# Fitting a minibinder to a citrus phosphotransfer protein

A cysteine sits among the greasy and polar side chains of the binding site on our target, a histidine-containing phosphotransfer protein from Citrus. Facing it is a helical minibinder of 69 residues.

The target sequence: MEALRQQISAMRQSFFDEDILDTHIFQLEQVEHISDPSLFEDFVNVYLRDSTKTLAIIEEEIANNPVNYMDLDKYFHQLKSSSNCIGANKVVNEAKKAIELCKEENLEAAKASFEKMKVEHTTLKTKLQAYLEVK

The starting binder: SLARLALAMKIIQIERPVPGGTELYWKVFRRRVRKLGVDLSDAEIRAIFDETLAEARAEVERRRRAANQ

Predicted starting complex, target first:
């Protein structure tokens, strides 16, 4: 019991220390006492489902010739907004960069930012899924 | 219960205000209300969500003004 609680606490701290999440999403665990014990899990699962779908759409759109920058801008904003809701700071920062690069119509740089965005999202997904398994 | 879910969602939006983007909060709220099995349309669920969001935004504003006194 104590060792598991220490493991969960260390996992929470690692999200913050690695700047993968801010601490606000873990406040959801505090409010579960008020409403429903699966609220945090639902937030994570809805976010991962929707963000994965959005990234897949961006993958298709960014490969078009010609690229529709208005559509890319829309999907980058969707990812930025949902990632900000859960405090996924590295994904938010990469989405901000991609939005500005789309405004400049700098496709090569936007593609590079998108590749890094996918790496950051995969890291986040892996750590969140591991946390849900232990929690 | 629906009332306790709405309270939890309000608290979350007070603690993590997201100007301009509440779609994730809406999707989670709708999912949770559907799991409760209450006989509400999407429009009725949306109205409850919008009221909850408005209450959260009002509370954030009250806290901001108090901090600036």
């Amino acid at each position: 019991m104590e060792a598991l609680r220490q493991q969960i606490s260390a996992m929470r701290q690692s999200f913050f220390d690695e700047d993968i999440l801010d601490t606000h999403i873990f406040q959801l665990e505090q409010v579960e006492h008020i409403s429903d014990p699966s609220l945090f899990e639902d937030f994570v699962n809805v976010y991962l489902r929707d963000s994965t779908k959005t990234l897949a759409i961006i993958e298709e759109e960014i490969a078009n010739n010609p690229v529709n920058y208005m559509d890319l801008d829309k999907y980058f904003h969707q990812l930025k907004s949902s990632s900000n809701c859960i405090g996924a700071n590295k994904v938010v920062n990469e989405a901000k960069k991609a939005i500005e690069l789309c405004k400049e119509e700098n496709l090569e740089a936007a593609k590079a930012s998108f590749e890094k965005m996918k790496v950051e999202h995969t890291t986040l997904k892996t750590k969140l899924q591991a946390y849900l398994e232990v929690k | 219960s629906l009332a306790r879910l709405a309270l939890a969602m309000k608290i979350i939006q007070i603690e993590r205000p997201v100007p301009g983007g509440t779609e994730l909060y809406w999707k989670v709220f709708r999912r949770r209300v559907r799991k409760l099995g209450v006989d509400l349309s999407d429009a009725e669920i949306r109205a409850i969500f919008d009221e909850t969001l408005a209450e959260a935004r009002a509370e954030v504003e009250r806290r901001r003004r108090a901090a600036n006194q």

Every structure and binding effect here comes from computation, with nothing measured at the bench. Each mutant carries one or more replacements in the binder and is compared with the working design, the best version up to that point.

## 1. Arg16Gln

Arg16Gln is expected to hurt binding badly. From a binder loop, Arg16 forms a salt bridge with target Asp22, rests against His24 and hydrogen-bonds to Asn84, including its backbone. Glutamine is shorter and neutral, and probably cannot span these partners. The mutant has no reliable modelled pose, and the working design stays.

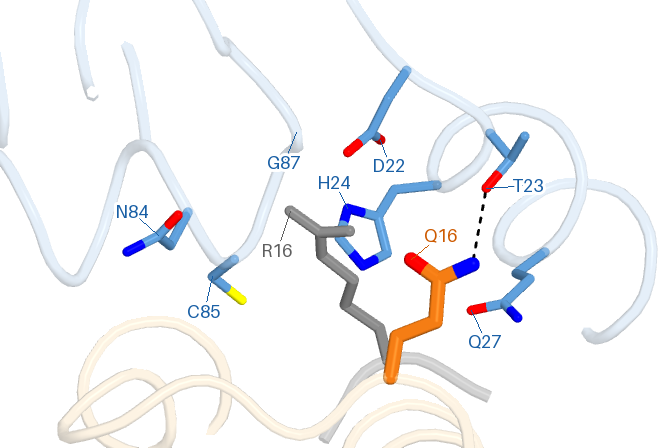
Arg16Gln near Asp22, His24 and Asn84, with the old side chain gray, the new one orange and target residues blue. These views use one predicted model apiece and draw its polar contacts as dashes; the discussion ignores those that don't recur across predictions.

## 2. Glu15Gln

Glu15Gln leaves predicted affinity about the same. At the end of the binder's first helix, Glu15 only grazes target His24 and Gln27, while glutamine settles against Gln27. The charge here seems to matter little, and Glu15 stays.

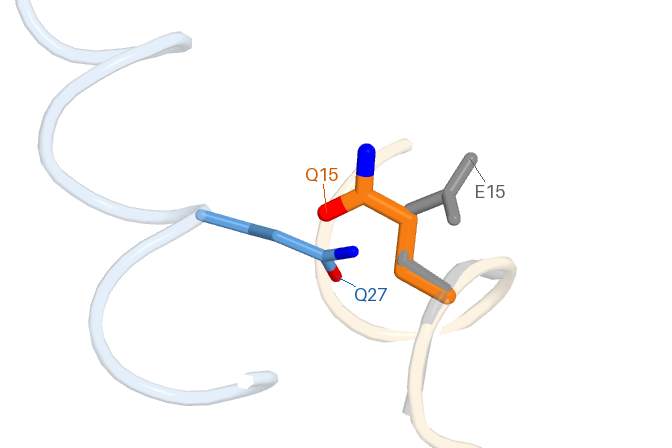
Glu15Gln beside target Gln27.

## 3. Ala3Pro + Thr22Gly + Leu24Phe

With Ala3Pro + Thr22Gly + Leu24Phe, predicted affinity increases sharply. On the binder's second helix, Leu24 lies against target Val46, Tyr47, Ser82 and Cys85. Phenylalanine keeps these neighbors and also reaches Phe43 and Ile86. The binder loop gains too: Val18 meets target Ser81 and Asn84, and the Pro19 backbone hydrogen-bonds to Ser81.

Positions 3 and 22 make no lasting contact before or after. Better filling of a largely hydrophobic pocket is the likeliest explanation, though the replacements arrive together. All three enter the working design.

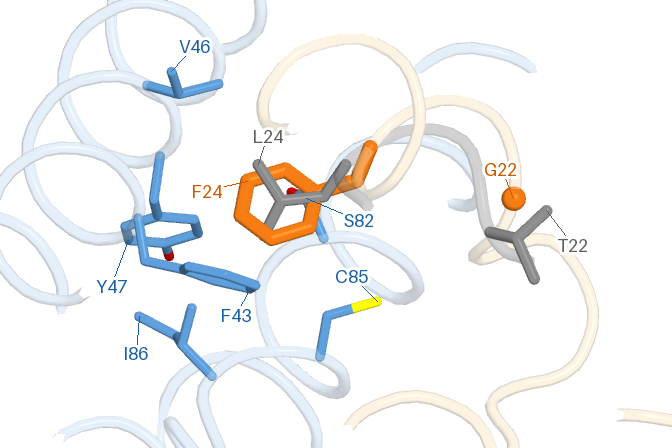
Leu24Phe and Thr22Gly, with target Phe43, Val46, Tyr47, Ser82, Cys85 and Ile86.

## 4. Val18Met + Gly21Leu + Tyr25Leu

Val18Met + Gly21Leu + Tyr25Leu scores below the working design. Methionine loses Val18's contact with target Ser81, Leu21 only brushes Cys85, and Leu25 keeps Phe43 but gives up the tyrosine's contact with Cys85. Binder Arg16 also trades its hydrogen bonds to target Asn84 for one to His24. The original residues seem to seat the loop better, and they remain.

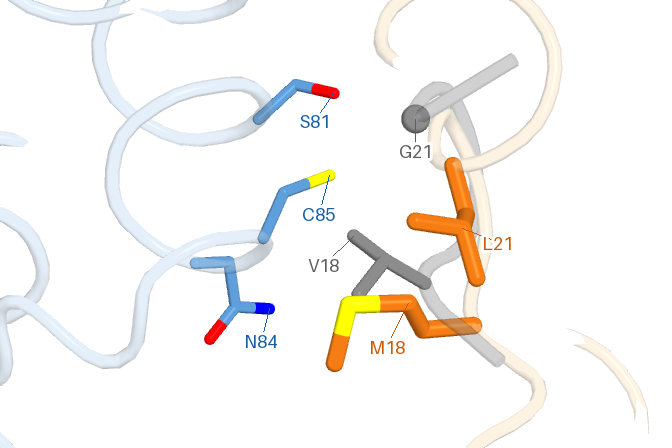
Val18Met and Gly21Leu near target Ser81, Asn84 and Cys85.

## 5. Phe24Trp

Phe24Trp is expected to be a far weaker binder. Phenylalanine nestles between target Phe43, Tyr47, Cys85 and their neighbors, whereas the tryptophan mutant cannot be placed with confidence. The larger double ring probably overfills the pocket, so Phe24 stays.

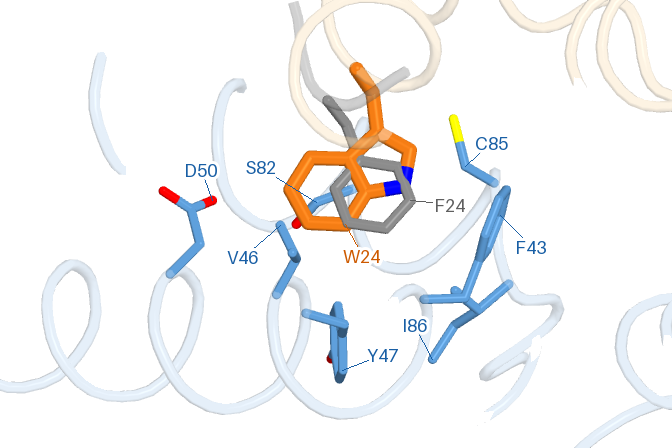
Phe24Trp among target Phe43, Val46, Tyr47, Cys85 and Ile86.

## 6. Arg32Ala

Arg32Ala is expected to help. On the second helix, Arg32 forms salt bridges with target Asp36 and Asp42 and leans on Ser38 and Leu39. Alanine merely skims Leu39 and Asp42, while binder Val28 gains contact with Asp42.

Salt bridges do not always repay the cost of ordering a long side chain and stripping away its water. A small residue may also let the helix settle more comfortably. Ala32 joins the working design.

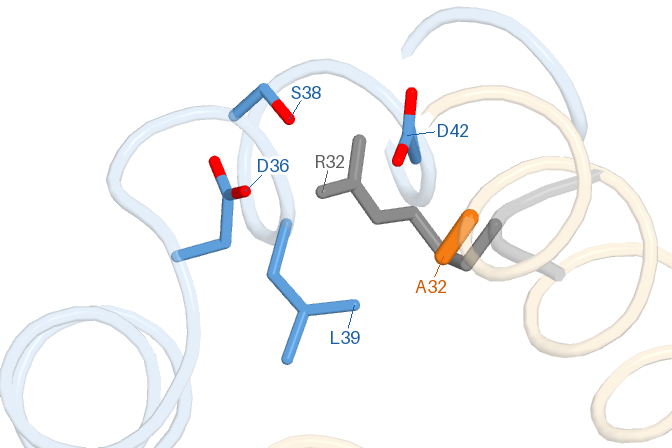
Arg32Ala facing target Asp36, Ser38, Leu39 and Asp42.

## 7. Arg16Ser + Val28Phe + Arg31His

Predicted affinity decreases steeply with Arg16Ser + Val28Phe + Arg31His, and no dependable pose emerges. Serine is too short to copy Arg16's polar network. Phenylalanine adds bulk where Val28 fits against target Asp42, Phe43 and Val46, and histidine is a poor substitute in Arg31's salt bridge to Asp42. Any of these could contribute, and none is kept.

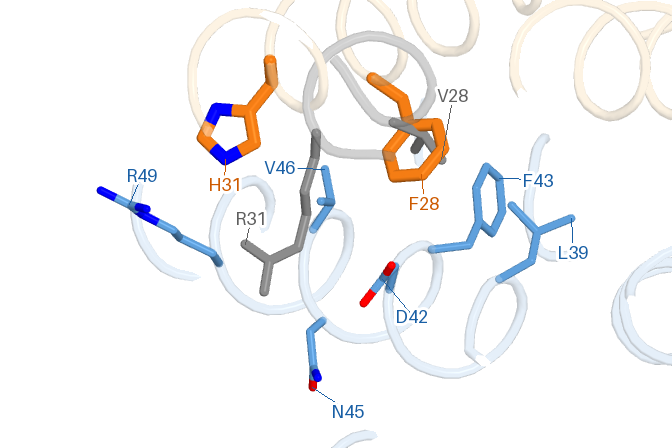
Val28Phe and Arg31His beside target Asp42, Phe43, Val46 and Arg49.

## 8. Thr52Val

Thr52Val scores level with the working design. Neither residue, on the binder's third helix, holds a contact with the target. Small shifts elsewhere have no evident net effect, and Thr52 stays.

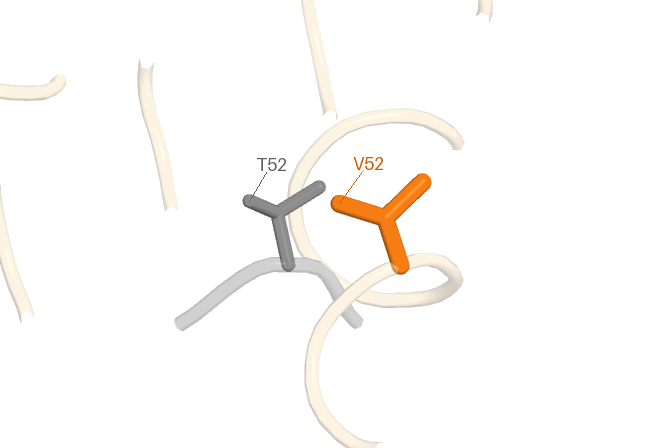
Thr52Val, with no target residue near enough to draw.

## 9. Ala8His + Met9Glu + Arg31Tyr

Ala8His + Met9Glu + Arg31Tyr is expected to hurt severely. Binder Ala8 and Met9 touch target Val31 and Phe43 respectively, and their replacements lose those contacts. Tyr31 lies against target Asp42, Val46 and Arg49, without the old salt bridge.

The pose shifts, and binder Ile12 leaves target Leu28, Val31 and Phe43. Polar groups probably suit this greasy face poorly. The mutant is set aside.

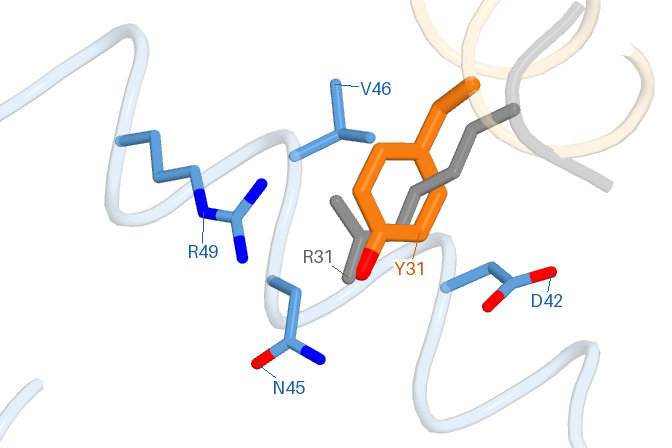
Arg31Tyr near target Asp42, Val46 and Arg49.

## 10. Gln13Met + Glu51Arg

Gln13Met + Glu51Arg is expected to be a stronger binder. Neither position, on the first and third helices, steadily touches the target before or after. Binder Lys27 gains packing against target Asp50, but the contacts do not really explain the improvement. Both replacements are carried forward.

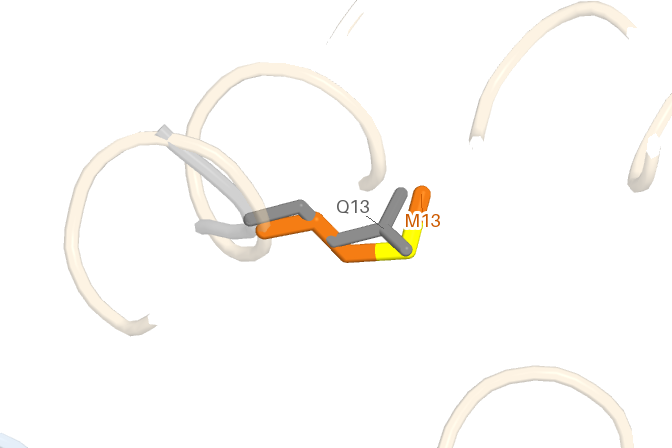
Gln13Met, too far from the target for any of its residues to appear.

## 11. Met9Ala

Met9Ala decreases predicted affinity. Methionine reaches from the first helix to the ring of target Phe43, and alanine falls short. Binder Lys27 also loses its packing against target Asp50. This lone replacement suggests that hydrophobic reach matters at position 9, so Met9 stays.

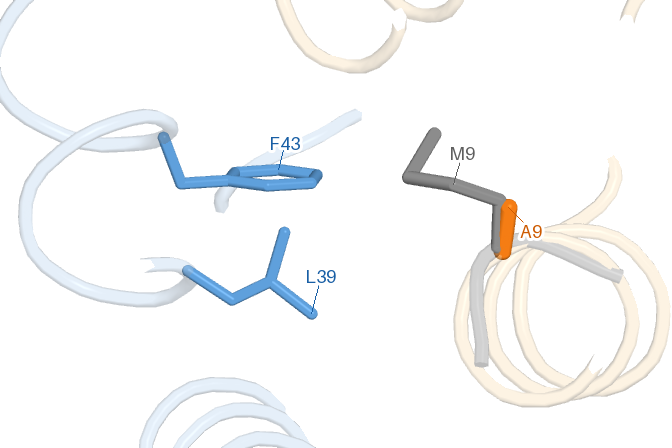
Met9Ala opposite target Leu39 and Phe43.

## 12. Ile11Leu + Pro19Leu + Phe24Val

Ile11Leu + Pro19Leu + Phe24Val scores far below the working design. Val24 still touches target Phe43, Ser82 and Cys85 but misses Val46, Tyr47 and Ile86. Leu19 lacks the backbone hydrogen bond to target Ser81, and Leu11 loses what was only a faint contact. An underfilled pocket and a looser loop plausibly share the blame. Nothing is kept.

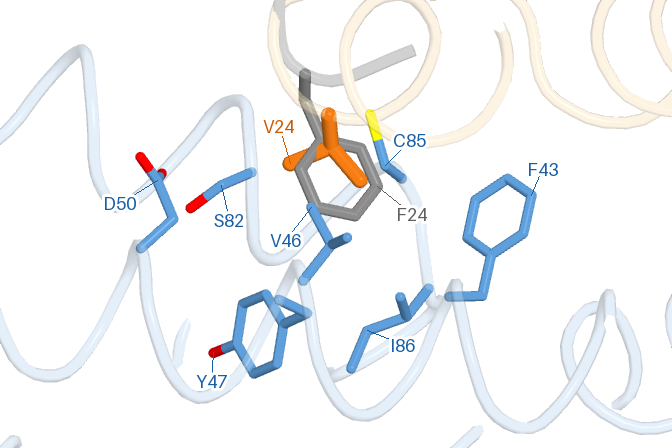
Phe24Val amid target Phe43, Val46, Tyr47, Cys85 and Ile86.

## 13. Arg4Ile + Pro19His + Lys35Asn

Arg4Ile + Pro19His + Lys35Asn is expected to be a weaker binder. Ile4 touches target Ser35 but cannot reproduce arginine's hydrogen bond to the Ile34 backbone. His19 loses the link to target Ser81. Asn35 hydrogen-bonds to target Asp42, where lysine had a salt bridge and also bonded to Ser38. These polar losses may add up, and the working design stands.

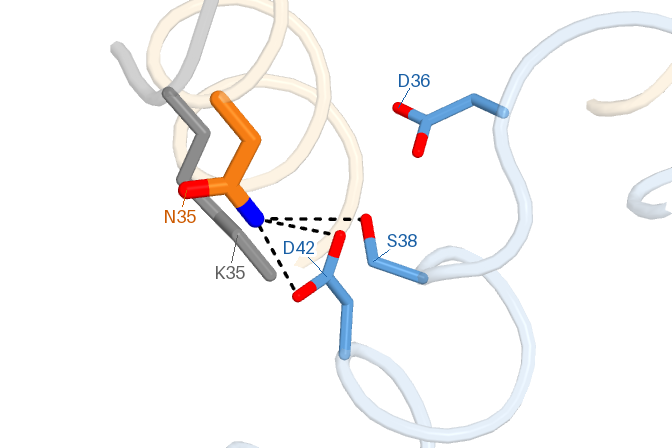
Lys35Asn near target Asp36, Ser38 and Asp42.

## 14. Arg16His + Phe24Met

Arg16His + Phe24Met brings a large decrease in predicted affinity. His16 hydrogen-bonds to target His24 and Gln27 instead of holding Asp22 and Asn84. Met24 retains most of the pocket but misses target Val46, and binder Val18 and Pro19 let go of Ser81. With both sites altered, the loss cannot be assigned to either. The pair is dropped.

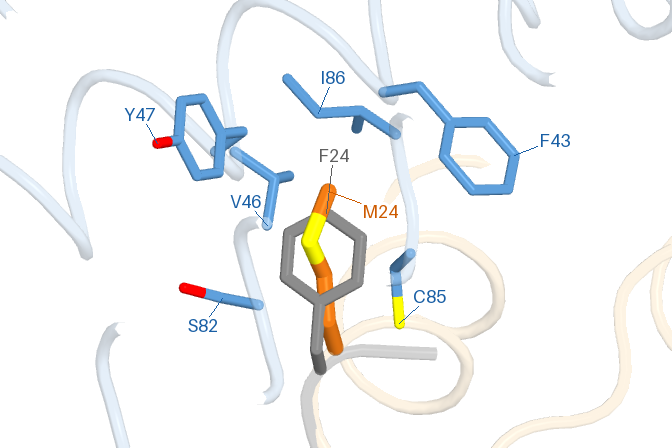
Phe24Met surrounded by target Phe43, Val46, Tyr47, Cys85 and Ile86.

## 15. Ile12Val

Ile12Val is expected to make little difference. Valine is one carbon smaller, yet still meets target Leu28, Val31 and Phe43 from the first helix. Either branched hydrophobic residue seems adequate, and Ile12 remains.

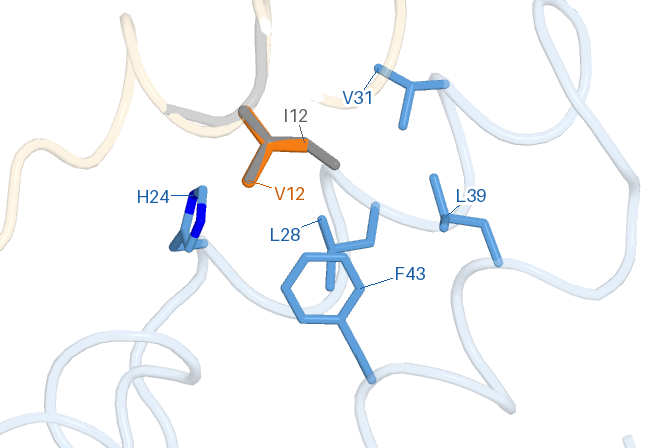
Ile12Val against target Leu28, Val31 and Phe43.

## 16. Leu7Ala + Ala8Val + Arg31Glu

Leu7Ala + Ala8Val + Arg31Glu scores about even with the working design. Ala7 loses a glancing contact with target Ile34, and Val8 rests on Ser35.

Binder position 31 lies between opposite charges on the target. Arginine pairs with Asp42 while sitting near Arg49, and glutamate does the reverse, with both touching Val46. The trade may roughly cancel. These replacements are not adopted.

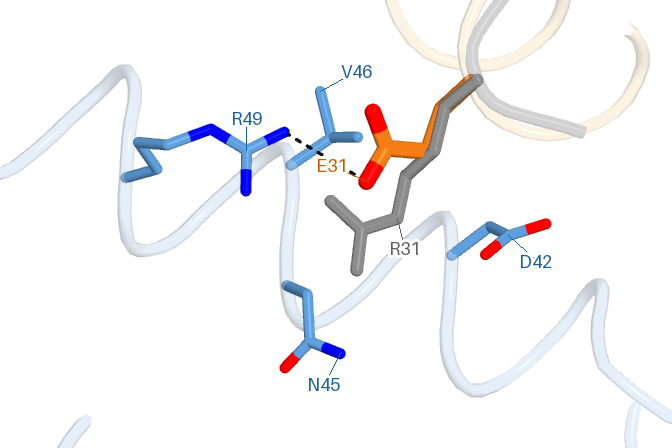
Arg31Glu with target Asp42, Val46 and Arg49.

## 17. Arg4Asn + Gly20Val + Arg31Ala

Arg4Asn + Gly20Val + Arg31Ala is expected to hurt. Asn4 still touches target Ile34 but loses the hydrogen bond to its backbone. Ala31 has no salt bridge and scarcely reaches target Asp42 or Val46. Valine may strain the loop where Gly20 skimmed target Ser81, since binder Val18 now loses Ser81 and Asn84. The working design is unchanged.

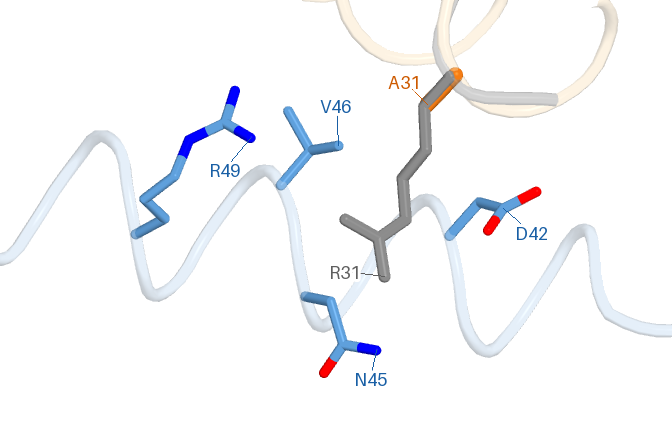
Arg31Ala across from target Asp42, Val46 and Arg49.

## 18. Arg4His + Arg16Glu

Predicted affinity decreases with Arg4His + Arg16Glu. His4 keeps contact with target Ile34 without the backbone hydrogen bond. Glu16 bonds to target His24 but abandons Asp22 and Asn84. The drop is milder than with neutral Gln16, so charge alone is unlikely to explain this position. Both arginines stay.

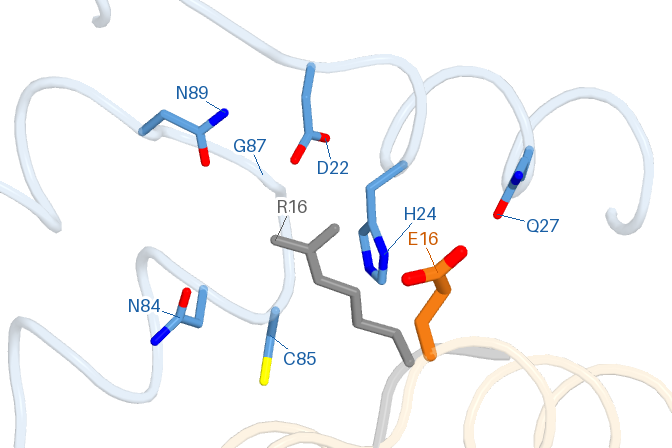
Arg16Glu near target Asp22, His24 and Asn84.

## 19. Phe24Leu + Ala32Gln

Phe24Leu + Ala32Gln scores below the working design and is not kept. Gln32 adds hydrogen bonds to target Ser38 and Asp42, but Leu24 loses Phe43 and Ile86. The loop contacts gained in mutant 3 disappear although Pro3 and Gly22 remain. That hints that Phe24 helps seat the loop, though Gln32 may carry its own cost.

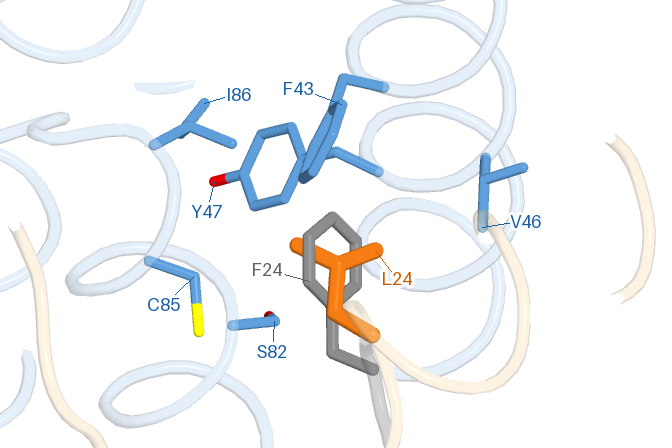
Phe24Leu with target Phe43, Val46, Tyr47, Cys85 and Ile86.

## What this target wants

The best design is mutant 10, which carries Ala3Pro + Gln13Met + Thr22Gly + Leu24Phe + Arg32Ala + Glu51Arg. Its interface is modelled with confidence, and its predicted affinity is far above that of the starting binder.

The final sequence: SLPRLALAMKIIMIERPVPGGGEFYWKVFRRAVRKLGVDLSDAEIRAIFDRTLAEARAEVERRRRAANQ

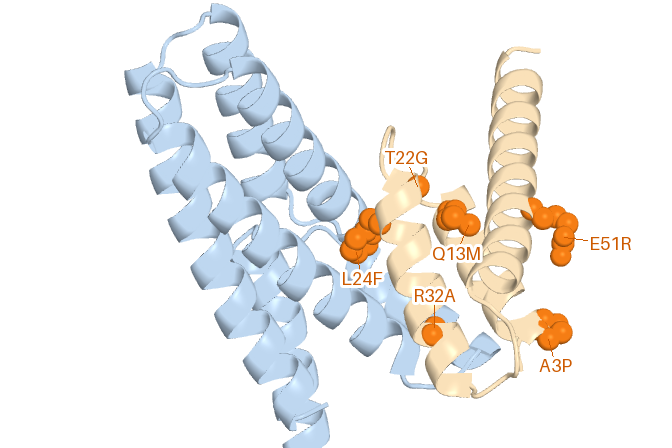
The final complex, with the target pale blue, the binder pale orange and side chains that differ from the start as orange spheres.

The predictions favor a hydrophobic center, with binder Phe24 filling the pocket lined by target Phe43, Val46, Tyr47, Ser82, Cys85 and Ile86. Tryptophan fares badly there, as do the combinations containing valine, methionine or leucine. Binder Met9, Ile12, Tyr25 and Val28 gather around target Phe43. Position 9 appears to need a long nonpolar side chain, while position 12 accepts valine.

In the binder loop, they favor Arg16 spanning target Asp22 and Asn84, with Val18 and Pro19 seated by Ser81. At the edges, the best design keeps Arg4 on the backbone of target Ile34, Lys27 on Asp50, and Arg31 and Lys35 on Asp42, though none is tested alone and position 31 may take either charge. At position 32, small alanine is favored over arginine despite the lost salt bridges.

The changes to avoid, by these predictions, are resizing Phe24, replacing Arg16, shortening Met9 and putting polar groups on the greasy face of the first helix.